User: The target is an acylphosphatase from Actinomycetes: MIDVIRRRALVSGVVQGVGFRFSTEGEADRIGVAGFVRNLPDGRVEVEVEGEPHDIEKLLTWLRDGGPSSARVDSVEIDEQDPTGASDFETR

The starting binder is this nanobody: QVQLQESGGGLVQAGGSLRLSCAASAALSDISVVGWYRQAPGKERAAAAAAFGDGTIFAADSVKGRFTISRDNAKNTVYLQMNSLKPEDTAVYYCAAEVRRESDFDYWGQGTQVTVSS

Structure prediction before any mutation:
């Protein structure tokens, strides 16, 4: 059975105004996962990713490891989400 | 406040080239990231290429080797050179900027249409 999962990551730190969304979309495209990235009004970045568990873990690991070199990631909070059937990764 | 004005879009045959420009109302040294998103018909808006203030360049896999982004700080302008264009590159291209000190604000241009005919 092919398993499709979705996760939501809330990334805290110096993560807005540093190209985080551009970089996250690039990483998501390279790995092959769907979802979105957006800046939140409270200064965090929200990333939702959907795909096979192995691919999702690659993206989440990239976030935990600090994302782009221009950012400083202080924490990543991860929640489970129901798959939505997303086929693309978008920046919001 | 930063205002972005795009230019250079148009109709081009497959295999051709276009150069998009994005003029910024503020010095590029105050802008940490400036780049281009595109939205093809029926698709979500996606990042295409970006230039960071430290000289780092991002390009989506779908455009690597074909699109080149550059900054001209004297003119406060960012350029996207698009070569070997394909019909799949047909989209509205948006210039966007992020300013390090304004975490609540993104700045976007109005968009410029690029149409690649086969």
């Amino acid at each position: 059975m092919i398993d499709v999962i979705r996760r939501r990551a809330l990334v805290s730190g110096v993560v807005q105004g540093v190209g985080f969304r551009f970089s996250t979309e690039g990483e998501a495209d390279r790995i092959g996962v769907a979802g979105f990235v957006r800046n939140l009004p409270d200064g965090r970045v929200e990333v939702e990713v959907e795909g096979e568990p192995h691919d999702i873990e690659k993206l989440l690991t990239w976030l935990r490891d600090g994302g782009p070199s221009s950012a400083r990631v202080d924490s990543v909070e991860i929640d489970e989400q129901d798959p939505t059937g997303a086929s693309d990764f978008e920046t919001r | 406040q930063v205002q972005l004005q795009e230019s250079g879009g148009g109709l081009v045959q497959a295999g051709g080239s276009l150069r998009l420009s994005c003029a910024a109302s503020a010095a590029l040294s105050d802008i940490s990231v400036v780049g281009w998103y595109r939205q093809a018909p029926g698709k979500e808006r996606a990042a295409a290429a970006a230039a960071f203030g430290d000289g780092t360049i991002f390009a989506a896999d779908s455009v690597k080797g074909r699109f080149t982004i550059s900054r001209d700080n004297a003119k406060n302008t960012v350029y996207l050179q698009m070569n070997s264009l394909k019909p799949e590159d047909t989209a509205v291209y948006y210039c966007a900027a992020e300013v390090r000190r304004e975490s609540d604000f993104d700045y976007w241009g109005q968009g410029t249409q690029v149409t690649v005919s086969s």

How does it sit on the target?

Advisor: Every structure and effect here comes from prediction, not from binding measurements. Numbering runs sequentially along each chain, without an antibody scheme.

The binder's V33, Y37, A47, A50 and F58 gather around F22 on a target helix. Binder E98, in CDR3, hydrogen-bonds to the backbone of the target loop G17–G19, which binder S32, V33 and F52 also touch. E98 and D106 both form salt bridges with target R21.

User: What do F58W, E98L and D104L do together?

Advisor: The mutant ranks worse and has no reliable pose, so the start remains the parent sequence. Leucine cannot reproduce E98's hydrogen bonds or salt bridge, a plausible cause, though the three changes cannot be separated.

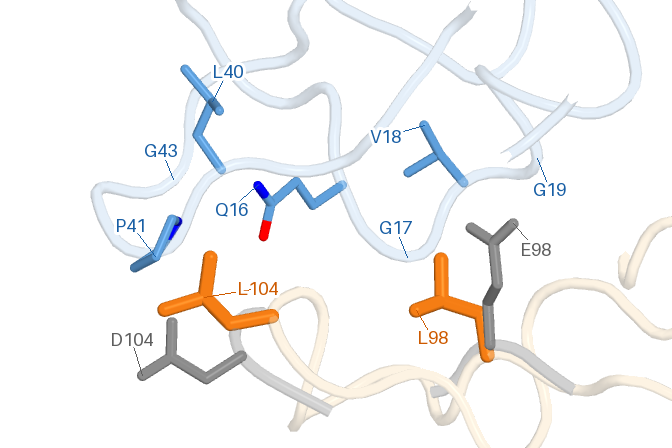
E98L and D104L are overlaid on the parent pose near target G17–G19 and P41, with old side chains gray, new ones orange and target residues blue. Only one of the repeated predictions is pictured each time, with dashes for its possible hydrogen bonds; a bond that most other predictions lack is treated as absent in the text.

User: And R100S, in CDR3?

Advisor: Predicted affinity falls. R100 only grazes target G17, so its contacts do not explain why the mutant lacks a dependable pose.

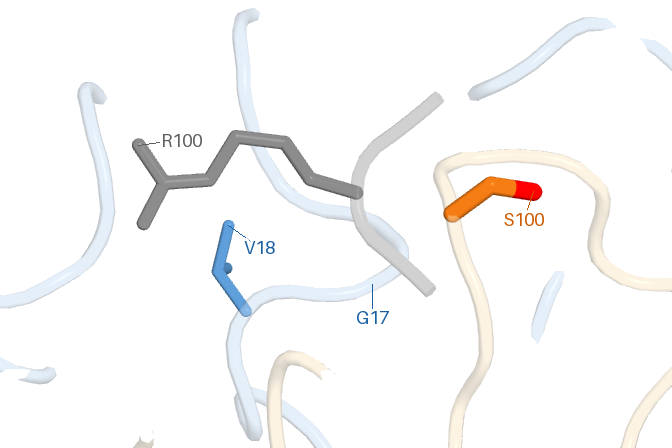
R100S is shown beside target G17 and V18.

User: What about V33F, in CDR1?

Advisor: This is a better predicted binder and becomes the parent sequence. Phenylalanine keeps valine's contacts with target G19 and F22 but gives up V18. The larger ring may suit the aromatic F22, and binder D54 and T56 also gain hydrogen bonds to target S69.

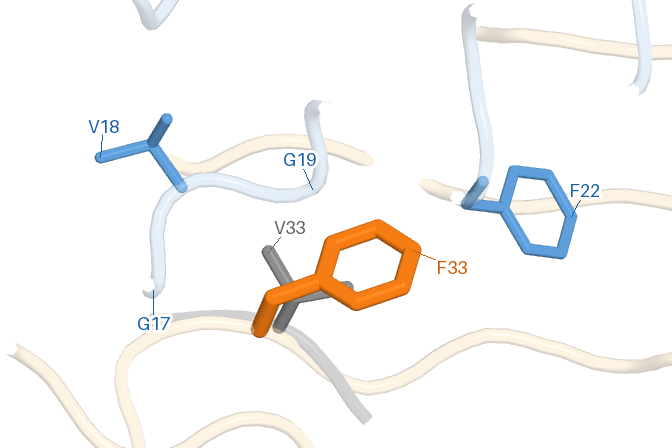
V33F is shown with target G17–G19 and F22.

User: How does E98K fare?

Advisor: Predicted affinity falls sharply, and no clear pose emerges. Lysine puts a positive charge where glutamate pairs with target R21 and bonds to the loop backbone, probably turning attraction into repulsion.

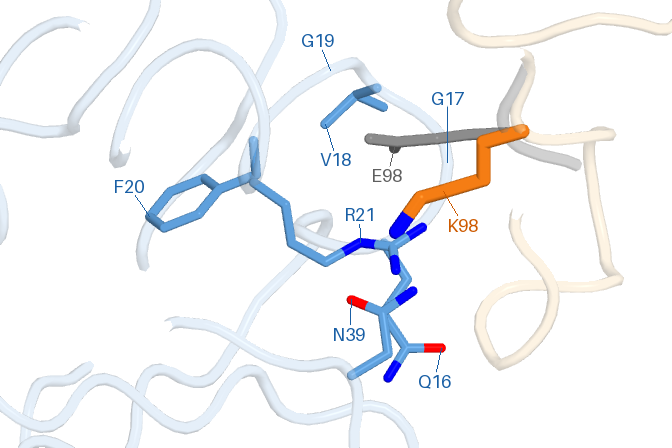
E98K is overlaid on the parent pose near target G17–G19 and R21.

User: What about F58M, S103P and D104A?

Advisor: The predicted effect is positive, and all three carry forward. M58 keeps target F22 and trades G26 for S23. P103 rests against target Q16, which serine only brushes, while A104 makes faint contacts where aspartate has no steady one. Proline may stiffen CDR3, but this mutant isolates no single change.

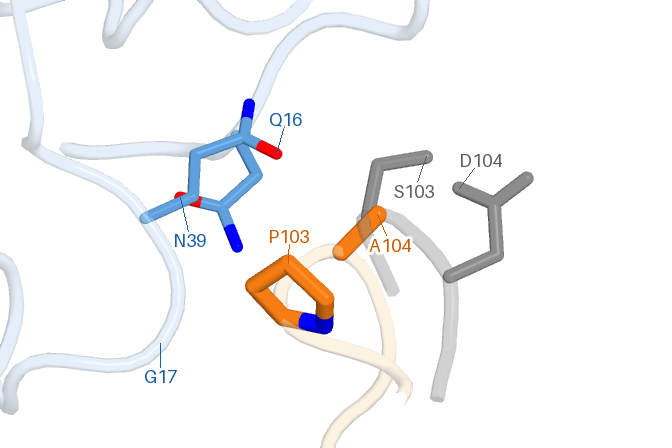
S103P and D104A are shown near target Q16 and N39, with the parent overlaid on the new pose.

User: And G35A, A50P and P103R?

Advisor: The mutant ranks far worse and cannot be placed reliably. In the parent sequence, G35 and A50 lie by target F22, and P103 meets target Q16. Crowding around F22, a strand distorted by proline or the bulky arginine could each contribute.

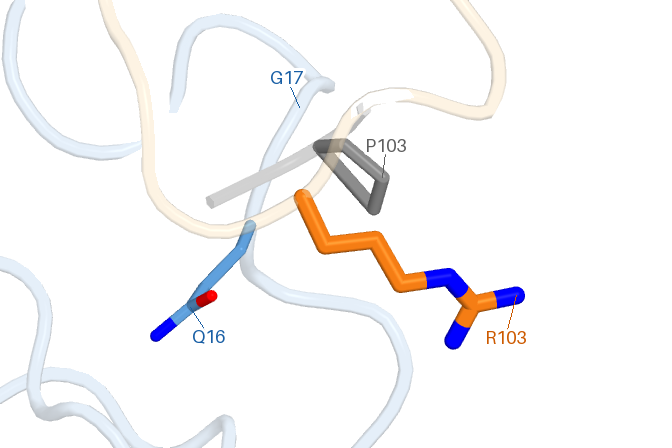
P103R is overlaid on the parent pose beside target Q16 and G17.

User: What does F52L do in CDR2?

Advisor: Predicted affinity rises, and the change is kept. Phenylalanine touches target V18, G19 and S70, whereas leucine touches only V18. The smaller side chain may let the binder settle differently: M58 reaches target G19 and D61 gains a salt bridge with target R30, although S32 loses its hydrogen bond.

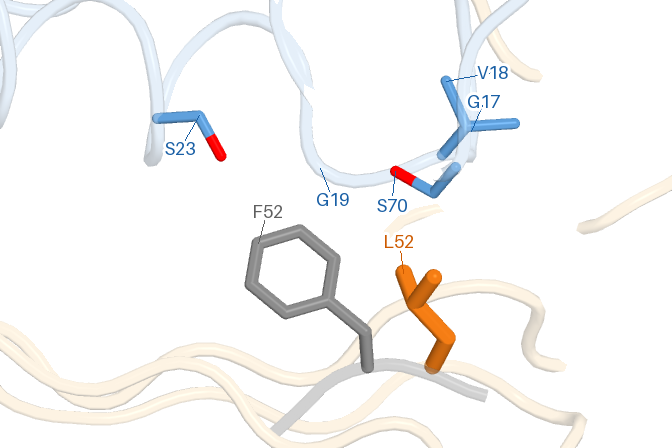
F52L is shown with target V18, G19 and S70.

User: How about A50S, A104S and D106E?

Advisor: This is a much poorer predicted binder, with no trustworthy pose. Serine brings a polar group to A50's contact with target F22, and the longer glutamate may misalign the salt bridge to target R21. A104S could also disturb a backbone hydrogen bond to target Q16. Any of these could be responsible.

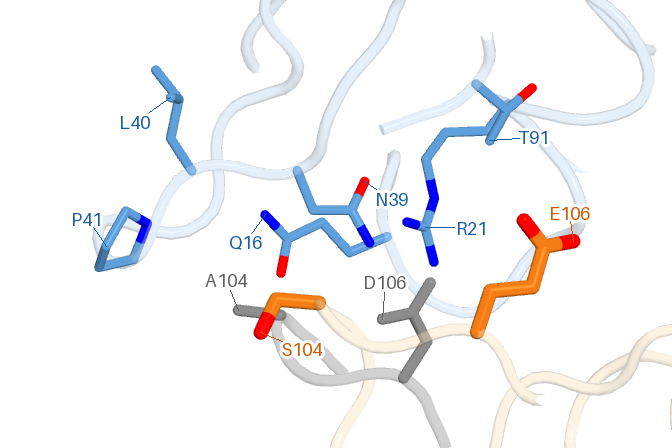
A104S and D106E are shown near target Q16, R21 and N39.

User: What happens with S32T, M58F and A104G?

Advisor: The mutant ranks better and becomes the parent sequence. T32 still meets target G17, and F58 still meets target G19 and F22. G104 keeps the bond to target Q16 and adds a backbone-to-backbone hydrogen bond with target L40. Glycine's flexibility may allow this, though the gain belongs to the whole set.

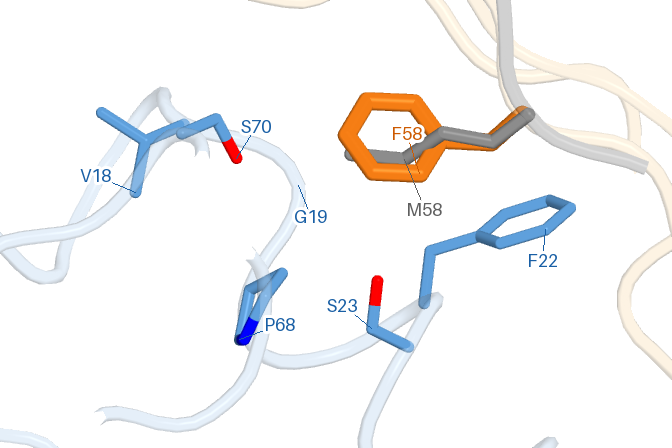
M58F is shown with target G19, F22 and S23.

User: And F58V, E98N and D106R?

Advisor: The predicted effect is strongly negative, and the pose becomes uncertain. Both acidic partners of target R21 disappear, one replaced by a like charge, while valine offers target F22 less surface. All three may contribute.

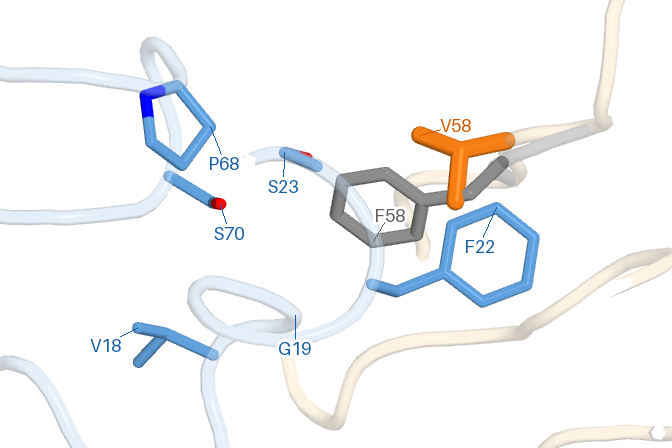
F58V is overlaid on the parent pose near target G19 and F22.

User: What does F58M do alone?

Advisor: Predicted affinity is essentially unchanged, so F58 stays. Both side chains lie against target G19 and F22, suggesting that this contact needs no aromatic ring.

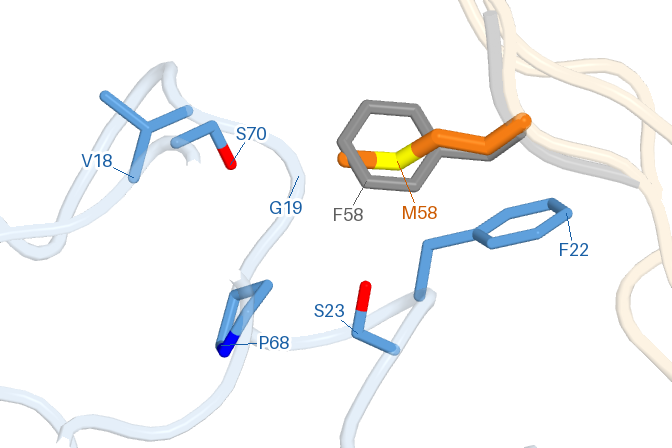
F58M is shown beside target G19, F22 and S23.

User: How does T32N fare?

Advisor: It ranks better and joins the parent sequence. Asparagine sits against target G17 just as threonine does, so the contacts leave the gain unexplained.

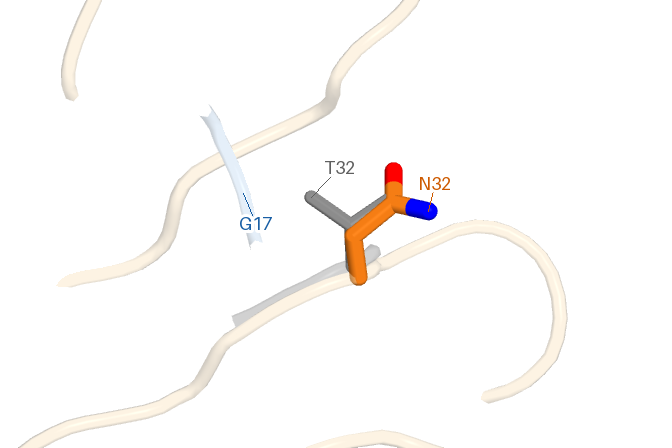
T32N is shown next to target G17.

User: What about F33T?

Advisor: Predicted affinity falls steeply. The ring spans target G17, G19 and F22, whereas threonine offers a hydrogen bond to the G17 backbone, apparently a poor substitute for that packing. The binder also loses its links from R45 to target T91 and from D61 to target R30.

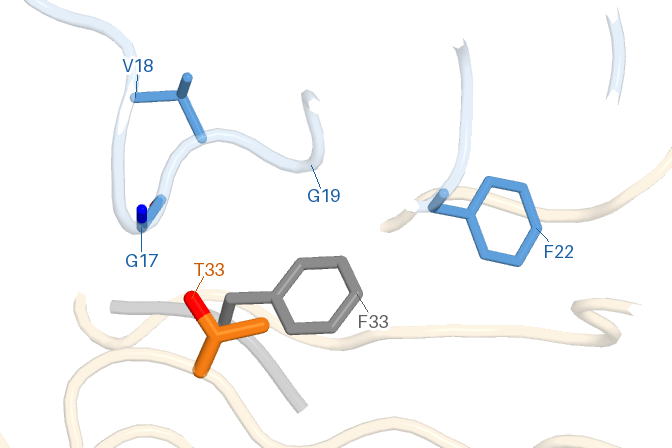
F33T is shown with target G17–G19 and F22.

User: And L52F?

Advisor: The mutant ranks far worse. Phenylalanine regains target G19 and S70, but binder N32 and F33 lose their packing against target G17, and Y37 loses target T91. The ring seems to shift its neighbours, so more contacts at one position need not help the whole interface.

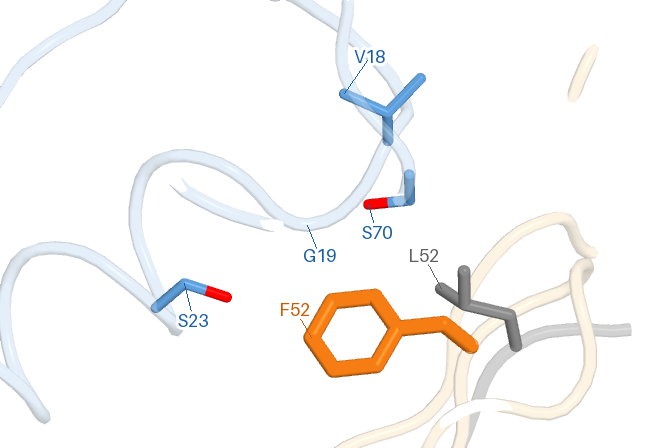
L52F is shown near target V18, G19 and S70, with the parent overlaid on the new pose.

User: What does P103S do?

Advisor: It gives a poorer predicted binder, so P103 stays. Proline nestles against target P41, while serine only skims that area. Lost packing and a looser CDR3 are both plausible reasons.

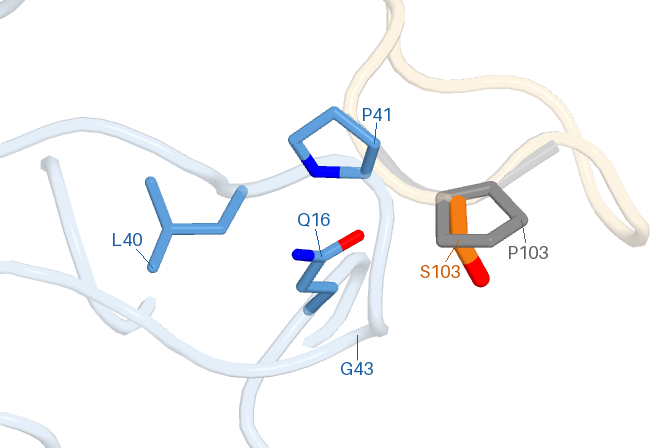
P103S is shown with target Q16, L40 and P41.

User: What about R100S in this parent sequence?

Advisor: The predicted effect is strongly negative. Arginine lightly touches target V14 and Q16–V18, and serine makes no lasting contact. Binder R45 also loses target T91, and P103 loses target P41. R100 may therefore act indirectly, perhaps by shaping CDR3.

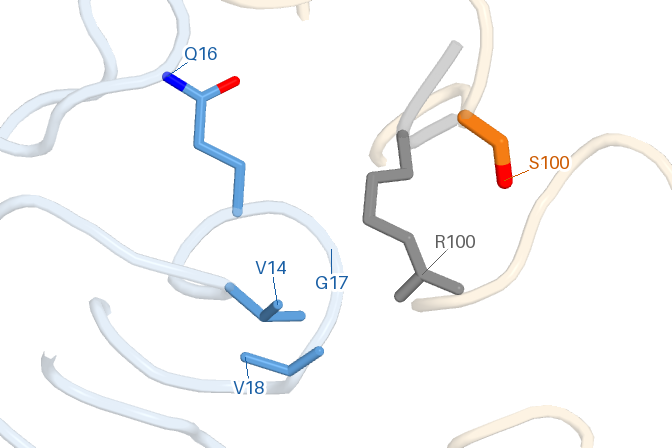
R100S is shown near target V14 and Q16–V18.

User: Which design ranks best overall?

Advisor: It is the parent sequence established by T32N: QVQLQESGGGLVQAGGSLRLSCAASAALSDINFVGWYRQAPGKERAAAAAALGDGTIFAADSVKGRFTISRDNAKNTVYLQMNSLKPEDTAVYYCAAEVRREPGFDYWGQGTQVTVSS

It differs from the start by S32N, V33F, F52L, S103P and D104G, and is a far better predicted binder with a confidently modelled interface.

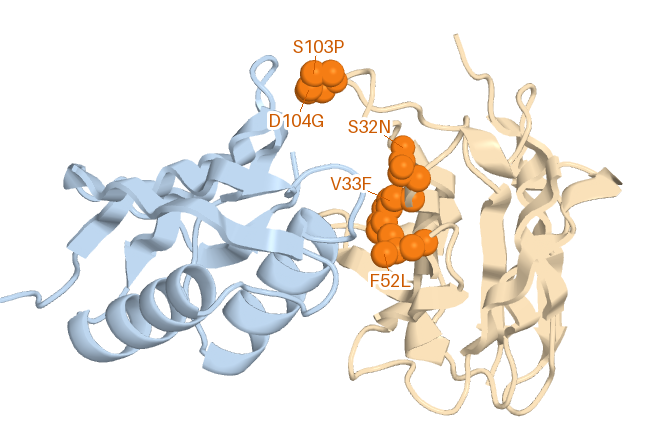
The whole complex is shown with the target pale blue, the binder pale orange and the side chains that differ from the start as orange spheres.

User: What does this target want from a binder?

Advisor: The predictions favor hydrophobic cover over target F22 and the G17–G19 loop: phenylalanine at binder position 33, phenylalanine or methionine at 58, and leucine at 52. Small A47 and A50 complete that patch, though neither is tested alone.

They also favor acidic partners for target R21, with firmer evidence for binder E98 than for D106. In CDR3, P103 and G104 fit against target Q16, L40 and P41, and R100 is worth keeping despite its faint contacts. At binder position 32, asparagine is preferred to threonine.

The changes to avoid are a positive charge at 98, a small polar residue at 33, phenylalanine at 52, and serine at 100 or 103.